The target is a DUF488 domain-containing protein from the TACK group of archaea. The site considered here combines a helix and its adjoining loop with a stretch near the N terminus, and offers both hydrophobic and charged side chains.

Target sequence: MPFLLEVPKLLLVYDVGYGALKNVDTLIELLKSKGVEVVVDVRAFPKSKKPGFSGDELKGILEVNGIKYVWLGDRLGGYRSEGYEKYMESDAFRSGMKILLDVISKEKACLLCLEKRRRYCHRRFIVNELKKLGFEVRDLVEDREDV

The starting design is a helical minibinder of 66 residues: MTFEEYKAEAERLIRENPDSPRLREAYRVALRLARKVGDPEMAEIVGRLLLRALREILEAERRAAQ

Folding the sequences together gives this model.
């Protein structure tokens, strides 16, 4: 039995890959419509040719719109030579998850990465860990649990 | 706040709302998780999540009654 199945969906986290989005304005509209208060960027290298989506640009845009930005790519980012699943056994990953859980325990959050589909992104592993703890994780674009 | 302080507040909310069995279920789940983690910082996070969940349950139930 997943923990917290019978708790209201107010223990809710969103995730998104900006590859699913036309532009940064679309991201802002979706975040505001869902009441998201903080974006947690889990890209190891938060750089993008897509305007507004490099980490420094995105932080500024989000903050002007009243949404906090936290980069956790140092601990939760991809590009792990041993493979992400092995990396998940490390103290660095555990530390990243503690920081993530502290953030989402206080404010409604959305994880952000590049890949349109969760299954093609290392974020799928982070999402699975959150689900084990009883969170409902919804795709920001589809606003549903399945991805 | 410590896990024990969050737990005490959750127990107060449950006592004050005896007609809401969902509060007791959330409490039981959170206690199991807190025992499992073993780390005081994680236990504090679990306690904060519990209290937030109880408040949201009560707000949802209040809204549904209107």
């Amino acid at each position: 039995m997943p923990f917290l199945l019978e708790v209201p969906k107010l223990l809710l986290v969103y995730d998104v890959g900006y590859g699913a989005l036309k532009n940064v304005d679309t991201l802002i509209e979706l975040l505001k419509s869902k009441g998201v208060e903080v974006v947690v960027d889990v890209r190891a290298f938060p750089k993008s040719k897509k305007p507004g989506f490099s980490g420094d640009e995105l932080k500024g845009i989000l903050e002007v719109n009243g949404i906090k930005y936290v980069w956790l790519g140092d601990r939760l980012g991809g590009y792990r030579s041993e493979g992400y699943e092995k990396y998940m056994e490390s103290d660095a990953f555990r530390s990243g998850m503690k920081i993530l859980l502290d953030v989402i325990s206080k404010e409604k959050a959305c994880l952000l990465c590049l890949e349109k589909r969760r299954r093609y992104c290392h974020r799928r592993f982070i999402v699975n860990e959150l689900k084990k703890l009883g969170f409902e994780v919804r795709d920001l674009v589809e606003d549903r649990e399945d991805v | 706040m410590t896990f024990e302080e969050y737990k005490a507040e959750a127990e107060r909310l449950i006592r004050e709302n005896p007609d809401s069995p969902r509060l007791r279920e959330a409490y039981r789940v959170a206690l199991r998780l807190a025992r499992k983690v073993g780390d005081p910082e994680m236990a504090e996070i679990v306690g904060r999540l519990l209290l937030r969940a109880l408040r949201e349950i009560l707000e949802a139930e209040r809204r549904a009654a209107q």

All structures here are computed, as is every verdict on whether binding rises, falls or holds; nothing is measured. Replacements are always in the binder, and each mutant is built on the current lead, initially the starting design.

## Mutant 1: position 48

If glutamine is put in place of Arg48, binding is predicted to go down. In the binder's third helix, Arg48 forms a salt bridge with the target's Asp102, hydrogen-bonds to Ser105 and lies against Lys106 despite their like charges. The mutant cannot be placed reliably on the target, plausibly because glutamine is shorter and uncharged.

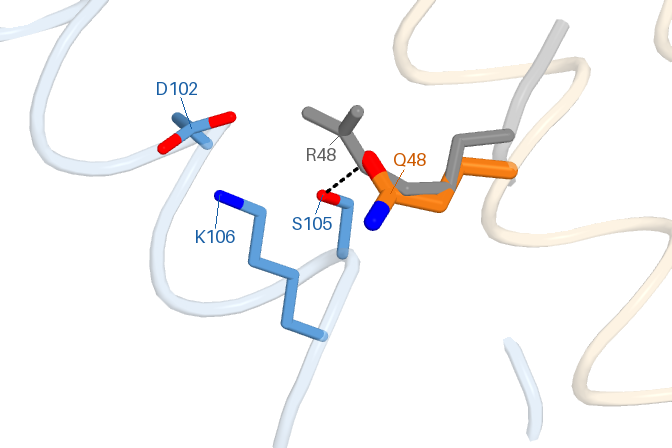
Glutamine (orange) in place of Arg48 (gray), with target residues Asp102, Ser105 and Lys106 (blue). Each close-up shows one of several predicted models, with close polar atoms joined by dashes; some don't hold up in repeat predictions, and the text doesn't count them.

## Mutant 2: positions 29 and 52

With leucine in place of Val29 and alanine in place of Arg52, the binder's predicted hold is weaker. Val29, in the second helix, rests on the target's Leu4, while Arg52, in the third, hydrogen-bonds to the backbone of the target's Ile104. Alanine's side chain cannot make that bond, but either replacement could explain why the model finds no dependable arrangement.

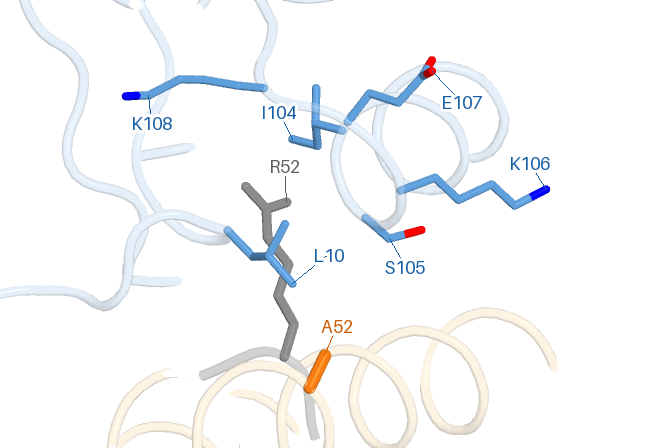
Alanine in place of Arg52, near target residues Ile104 and Glu107.

## Mutant 3: positions 52 and 53

Lysine in place of Arg52 and aspartate in place of Ala53: a worse predicted binder, with an uncertain position on the target. Lysine keeps the charge but lacks arginine's broad hydrogen-bonding group. Aspartate brings a charge to where Ala53 grazes the target's hydrophobic Leu11. Either could be costly.

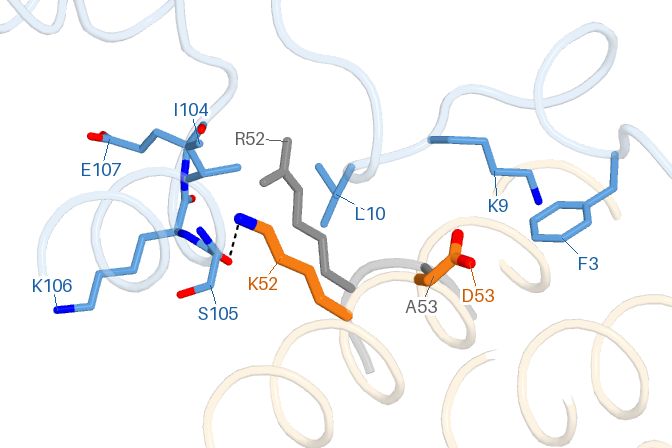
Lysine and aspartate in place of Arg52 and Ala53, near target residues Leu10 and Ile104.

## Mutant 4: position 49

Between the current lead and the mutant with glutamate in place of Leu49, the better predicted binder is the lead. Leu49, in the third helix, sits against the target's Ser105 and Phe135. No convincing complex emerges, probably because covering a carboxylate beside an aromatic ring strips away its water with little compensation.

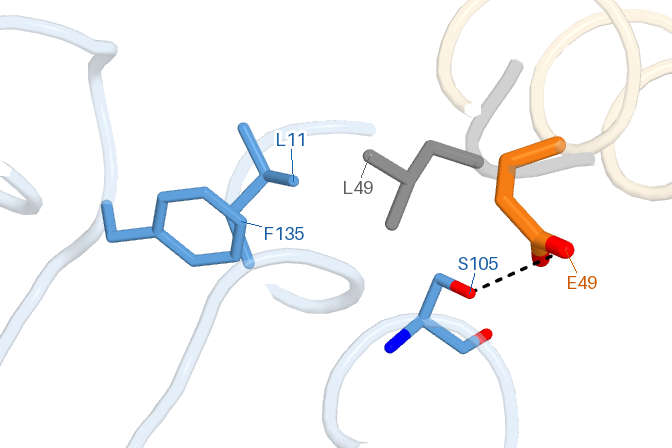
Glutamate in place of Leu49, with target residues Leu11, Ser105 and Phe135.

## Mutant 5: position 45

Phenylalanine in place of Ile45 leaves predicted affinity diminished. Ile45, one helical turn before Leu49, fits against the target's Leu101 and Asp102. Phenylalanine is also hydrophobic, yet the docking becomes unreliable, suggesting that its ring is too bulky here.

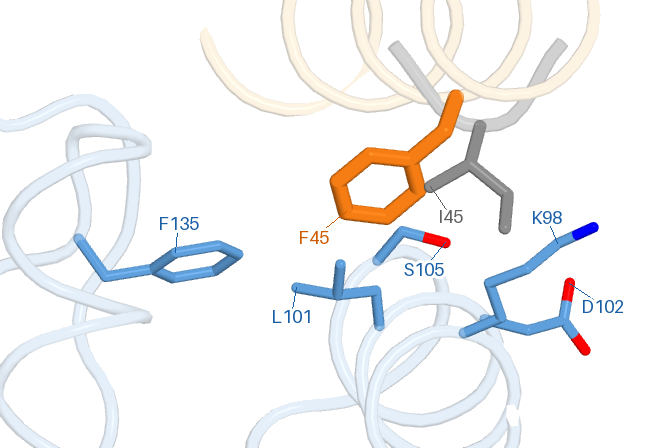
Phenylalanine in place of Ile45, with target residues Leu101 and Asp102.

## Mutant 6: position 48

Compared with the current lead, the binder carrying tyrosine in place of Arg48 shows a predicted loss of affinity and no well-defined placement. Tyrosine can donate a hydrogen bond but, like glutamine, cannot form the salt bridge to the target's Asp102, a likely shared cause.

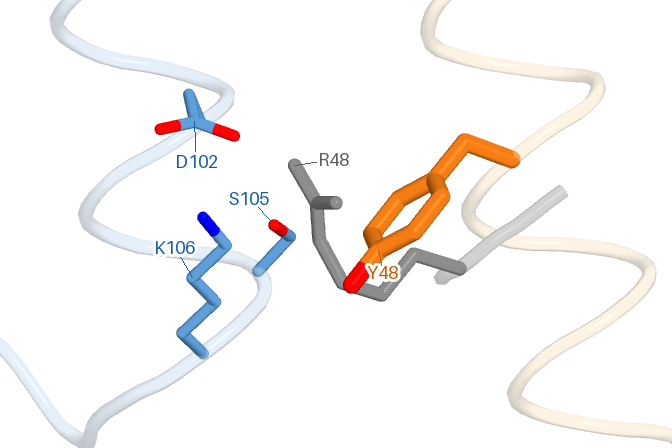
Tyrosine in place of Arg48, with target residues Asp102, Ser105 and Lys106.

## Mutant 7: positions 36 and 49

If glycine goes in place of Lys36 and glutamate in place of Leu49, binding is expected to fall. Lys36 only brushes the target's Phe3, and glycine may loosen the second helix. The glutamate already hurts on its own, so the unsettled complex says little about glycine.

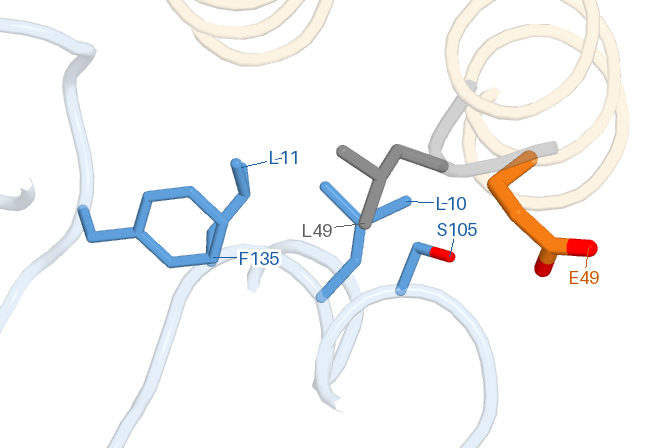
Glutamate in place of Leu49, with target residues Leu10, Leu11, Ser105 and Phe135.

## Mutant 8: position 61

With arginine in place of Glu61, the predicted hold is stronger, and this mutant becomes the current lead. Neither side chain, late in the third helix, touches the target consistently. Elsewhere, the binder's Glu25 gains contact with the target's Pro8 and its Glu41 with Lys98, while its Val29 leaves Leu4. The charge reversal may act indirectly; local contacts do not explain the gain.

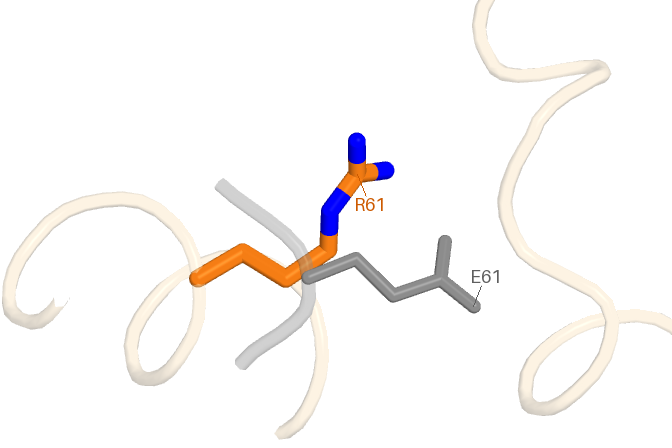
Arginine in place of Glu61, with no target residue close enough to draw.

## Mutant 9: positions 39 and 52

Glutamate in place of Asp39 and serine in place of Arg52: a far worse predicted binder, with no trustworthy pose. Asp39, in a binder loop, pairs with the target's Lys98. Arg52 now lies against the target's Leu11 and Glu107 and hydrogen-bonds to the backbones of Ile104 and Glu107. Serine is probably too short for this, though the longer acid may also contribute.

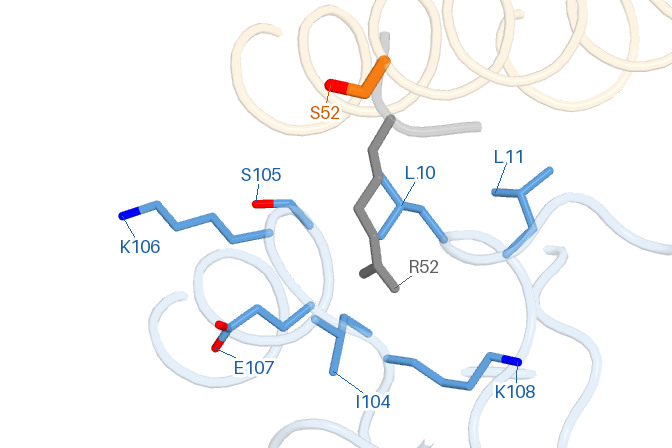
Serine in place of Arg52, with target residues Leu11, Ile104 and Glu107.

## Mutant 10: positions 48 and 49

Between the current lead and the mutant with lysine in place of Arg48 and asparagine in place of Leu49, the prediction favors the lead by far. Lysine may not bridge the target's Asp102 and Ser105 as arginine does, and polar asparagine seems ill suited to Leu11 and Phe135. The model cannot seat this mutant, and the two effects are inseparable.

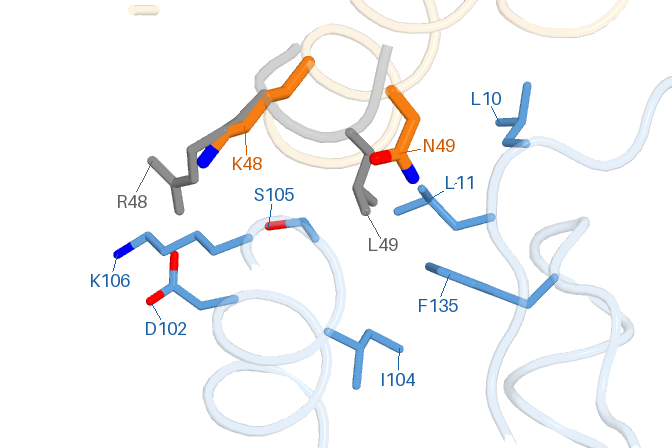
Lysine and asparagine in place of Arg48 and Leu49, with target residues Asp102, Ser105 and Phe135.

## Mutant 11: position 45

Lysine in place of Ile45 leaves predicted affinity greatly diminished, with no clear docking. Although the target's Asp102 offers an opposite charge, a flexible, charged chain presumably covers the neighboring Leu101 less well than compact isoleucine.

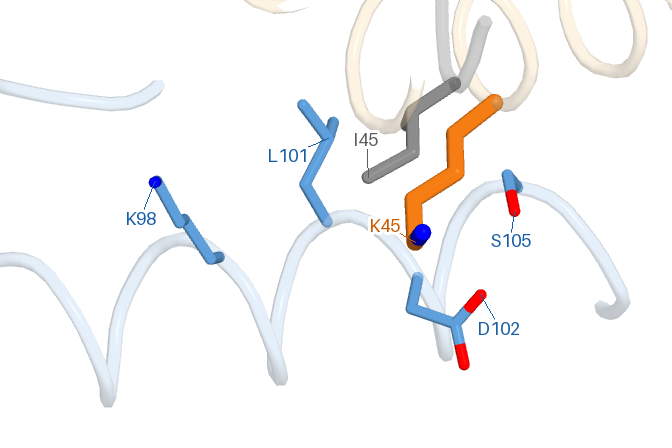
Lysine in place of Ile45, with target residues Lys98, Leu101 and Asp102.

## Mutant 12: position 22

The binder carrying alanine in place of Arg22 shows about the same predicted affinity as the current lead, which stays. Arg22, in the second helix, only skims the target's Pro8 and Lys9, and alanine makes no lasting contact. This peripheral arginine appears dispensable.

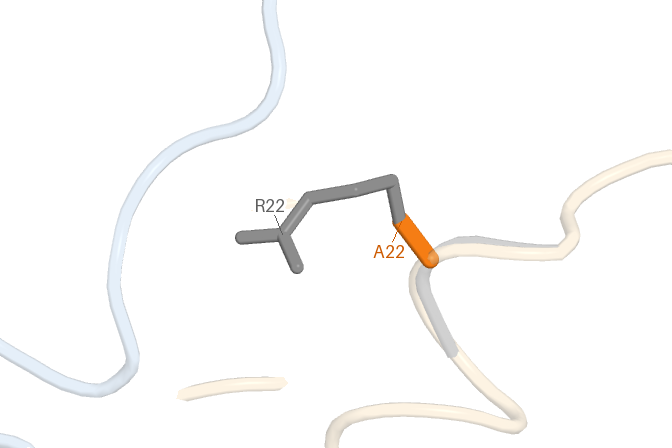
Alanine in place of Arg22, with the old binder laid onto the new pose and no target residue close enough to draw.

## Mutant 13: position 52

If tyrosine is put in place of Arg52, binding is predicted to drop sharply. The complex becomes doubtful, likely because a rigid ring with one hydroxyl cannot reproduce arginine's bonds to the target's backbone at Ile104 and Glu107. This time the loss belongs to position 52 alone.

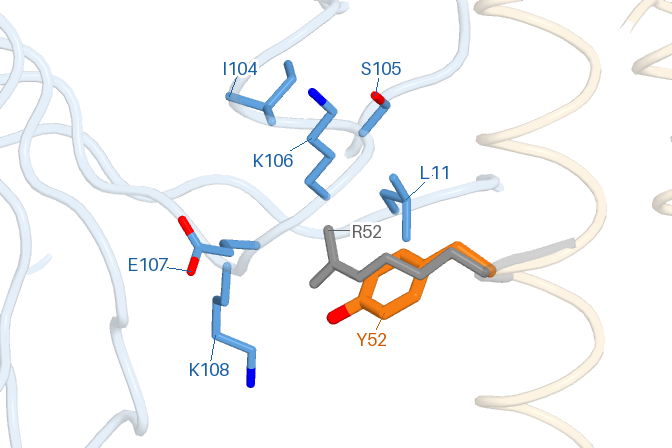
Tyrosine in place of Arg52, with target residues Leu11, Ile104 and Glu107.

## Mutant 14: positions 48 and 49

With proline in place of Arg48 and tyrosine in place of Leu49, the predicted hold is much weaker and the placement unresolved. Proline cannot pair with the target's Asp102 and tends to break helices, while tyrosine may crowd the target's Leu11 and Phe135. Either could suffice.

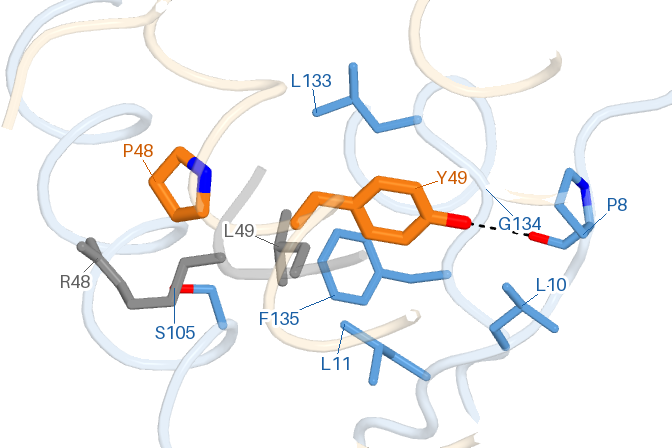
Proline and tyrosine in place of Arg48 and Leu49, with target residues Leu11, Ser105 and Phe135.

## Mutant 15: positions 30 and 49

Isoleucine in place of Ala30 and valine in place of Leu49: a worse predicted binder. Ala30 grazes the target's Leu10, whereas isoleucine finds no steady partner. Valine keeps the target's Leu11 but loses Ser105 and Phe135, and the binder's Glu25 and Glu41 lose their contacts too. Valine may be too short, though it is not tested alone.

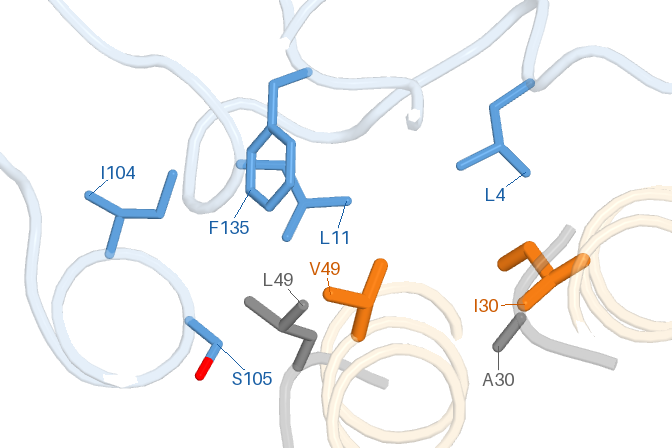
Isoleucine and valine in place of Ala30 and Leu49, with target residues Leu4, Leu11 and Phe135.

## Mutant 16: positions 45 and 56

Between the current lead and the mutant with valine in place of Ile45 and lysine in place of Glu56, the lead is the far better predicted binder. Valine offers less surface to the target's Leu101, and lysine reverses a charge that lightly touches the target's Leu11. With no reliable structure, neither can be singled out.

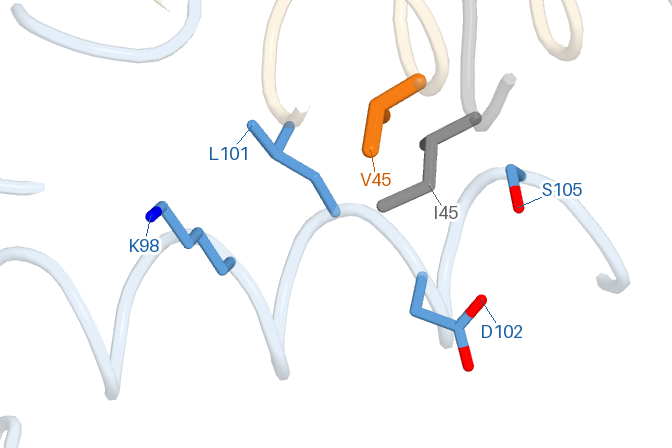
Valine in place of Ile45, with target residues Leu101 and Asp102.

## Mutant 17: positions 25 and 26

Serine in place of Glu25 and valine in place of Ala26 leave predicted affinity improved, and both pass into the current lead. In the second helix, serine keeps glutamate's contact with the target's Pro8. Valine lightly touches the target's Lys9 as well as Leu10, which alanine already grazed. Less charge and more hydrocarbon may suit this loop, but the contacts change too little to credit either replacement.

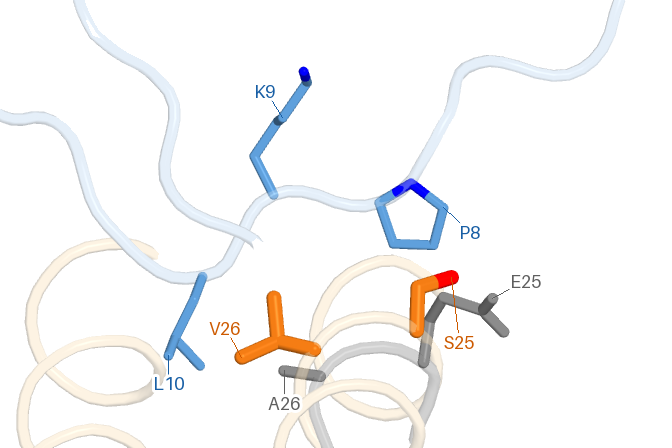
Serine and valine in place of Glu25 and Ala26, with target residues Pro8, Lys9 and Leu10.

## Mutant 18: position 49

Compared with the current lead, the binder carrying isoleucine in place of Leu49 shows a large predicted gain in affinity, and it is kept. In the lead, leucine meets the target's Leu10, Ile104, Ser105 and Phe135; isoleucine trades Ile104 for Leu11. The side chains are isomers, so the gain probably comes from shape: isoleucine branches near the backbone like valine, but reaches farther.

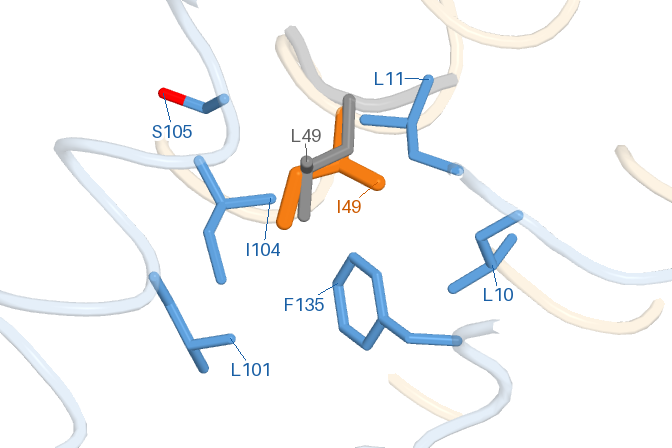
Isoleucine in place of Leu49, with target residues Leu10, Leu11, Ser105 and Phe135.

## The final design

The best design overall carries Ser25, Val26, Ile49 and Arg61. Its interface is modelled with confidence, and its predicted binding is far better than that of the starting design.

Final sequence: MTFEEYKAEAERLIRENPDSPRLRSVYRVALRLARKVGDPEMAEIVGRILLRALREILEARRRAAQ

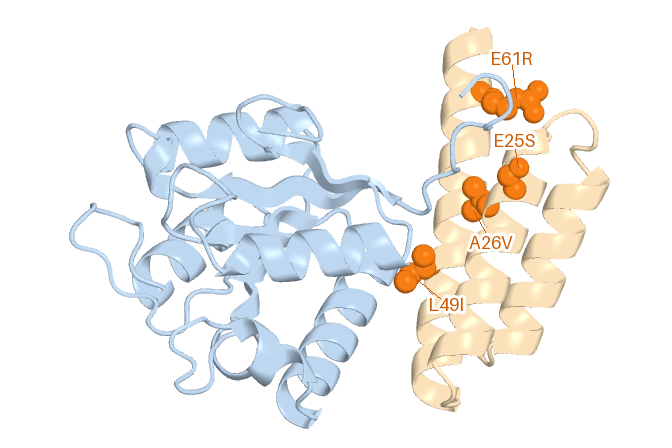
The whole final complex, with the target pale blue, the binder pale orange and the side chains that differ from the start as orange spheres.

## What this target wants

The predictions favor an interface carried by the binder's third helix, with medium-sized aliphatic side chains at its center: Ile45 against the target's Leu101, and Ile49 against Leu10, Leu11, Ser105 and Phe135. Beside these they favor two arginines, Arg48 for the target's Asp102 and Ser105, and Arg52 for the backbone at Ile104 and Glu107.

Around this core, the binder's Glu41 and Met42 meet the target's Lys98, its Ser25 and Val29 cover Pro8, and its small Ala53 fits against Leu10 and Leu11. Serine and valine at 25 and 26 are favored as a pair, arginine at 61 helps without steady contact, and position 22 tolerates alanine.

The predictions argue against charge at 45 or 49, an aromatic ring at 45, and giving up either central arginine. Smaller side chains at 45 and 49, or a ring at 49, also look unpromising, though these appear only alongside other replacements.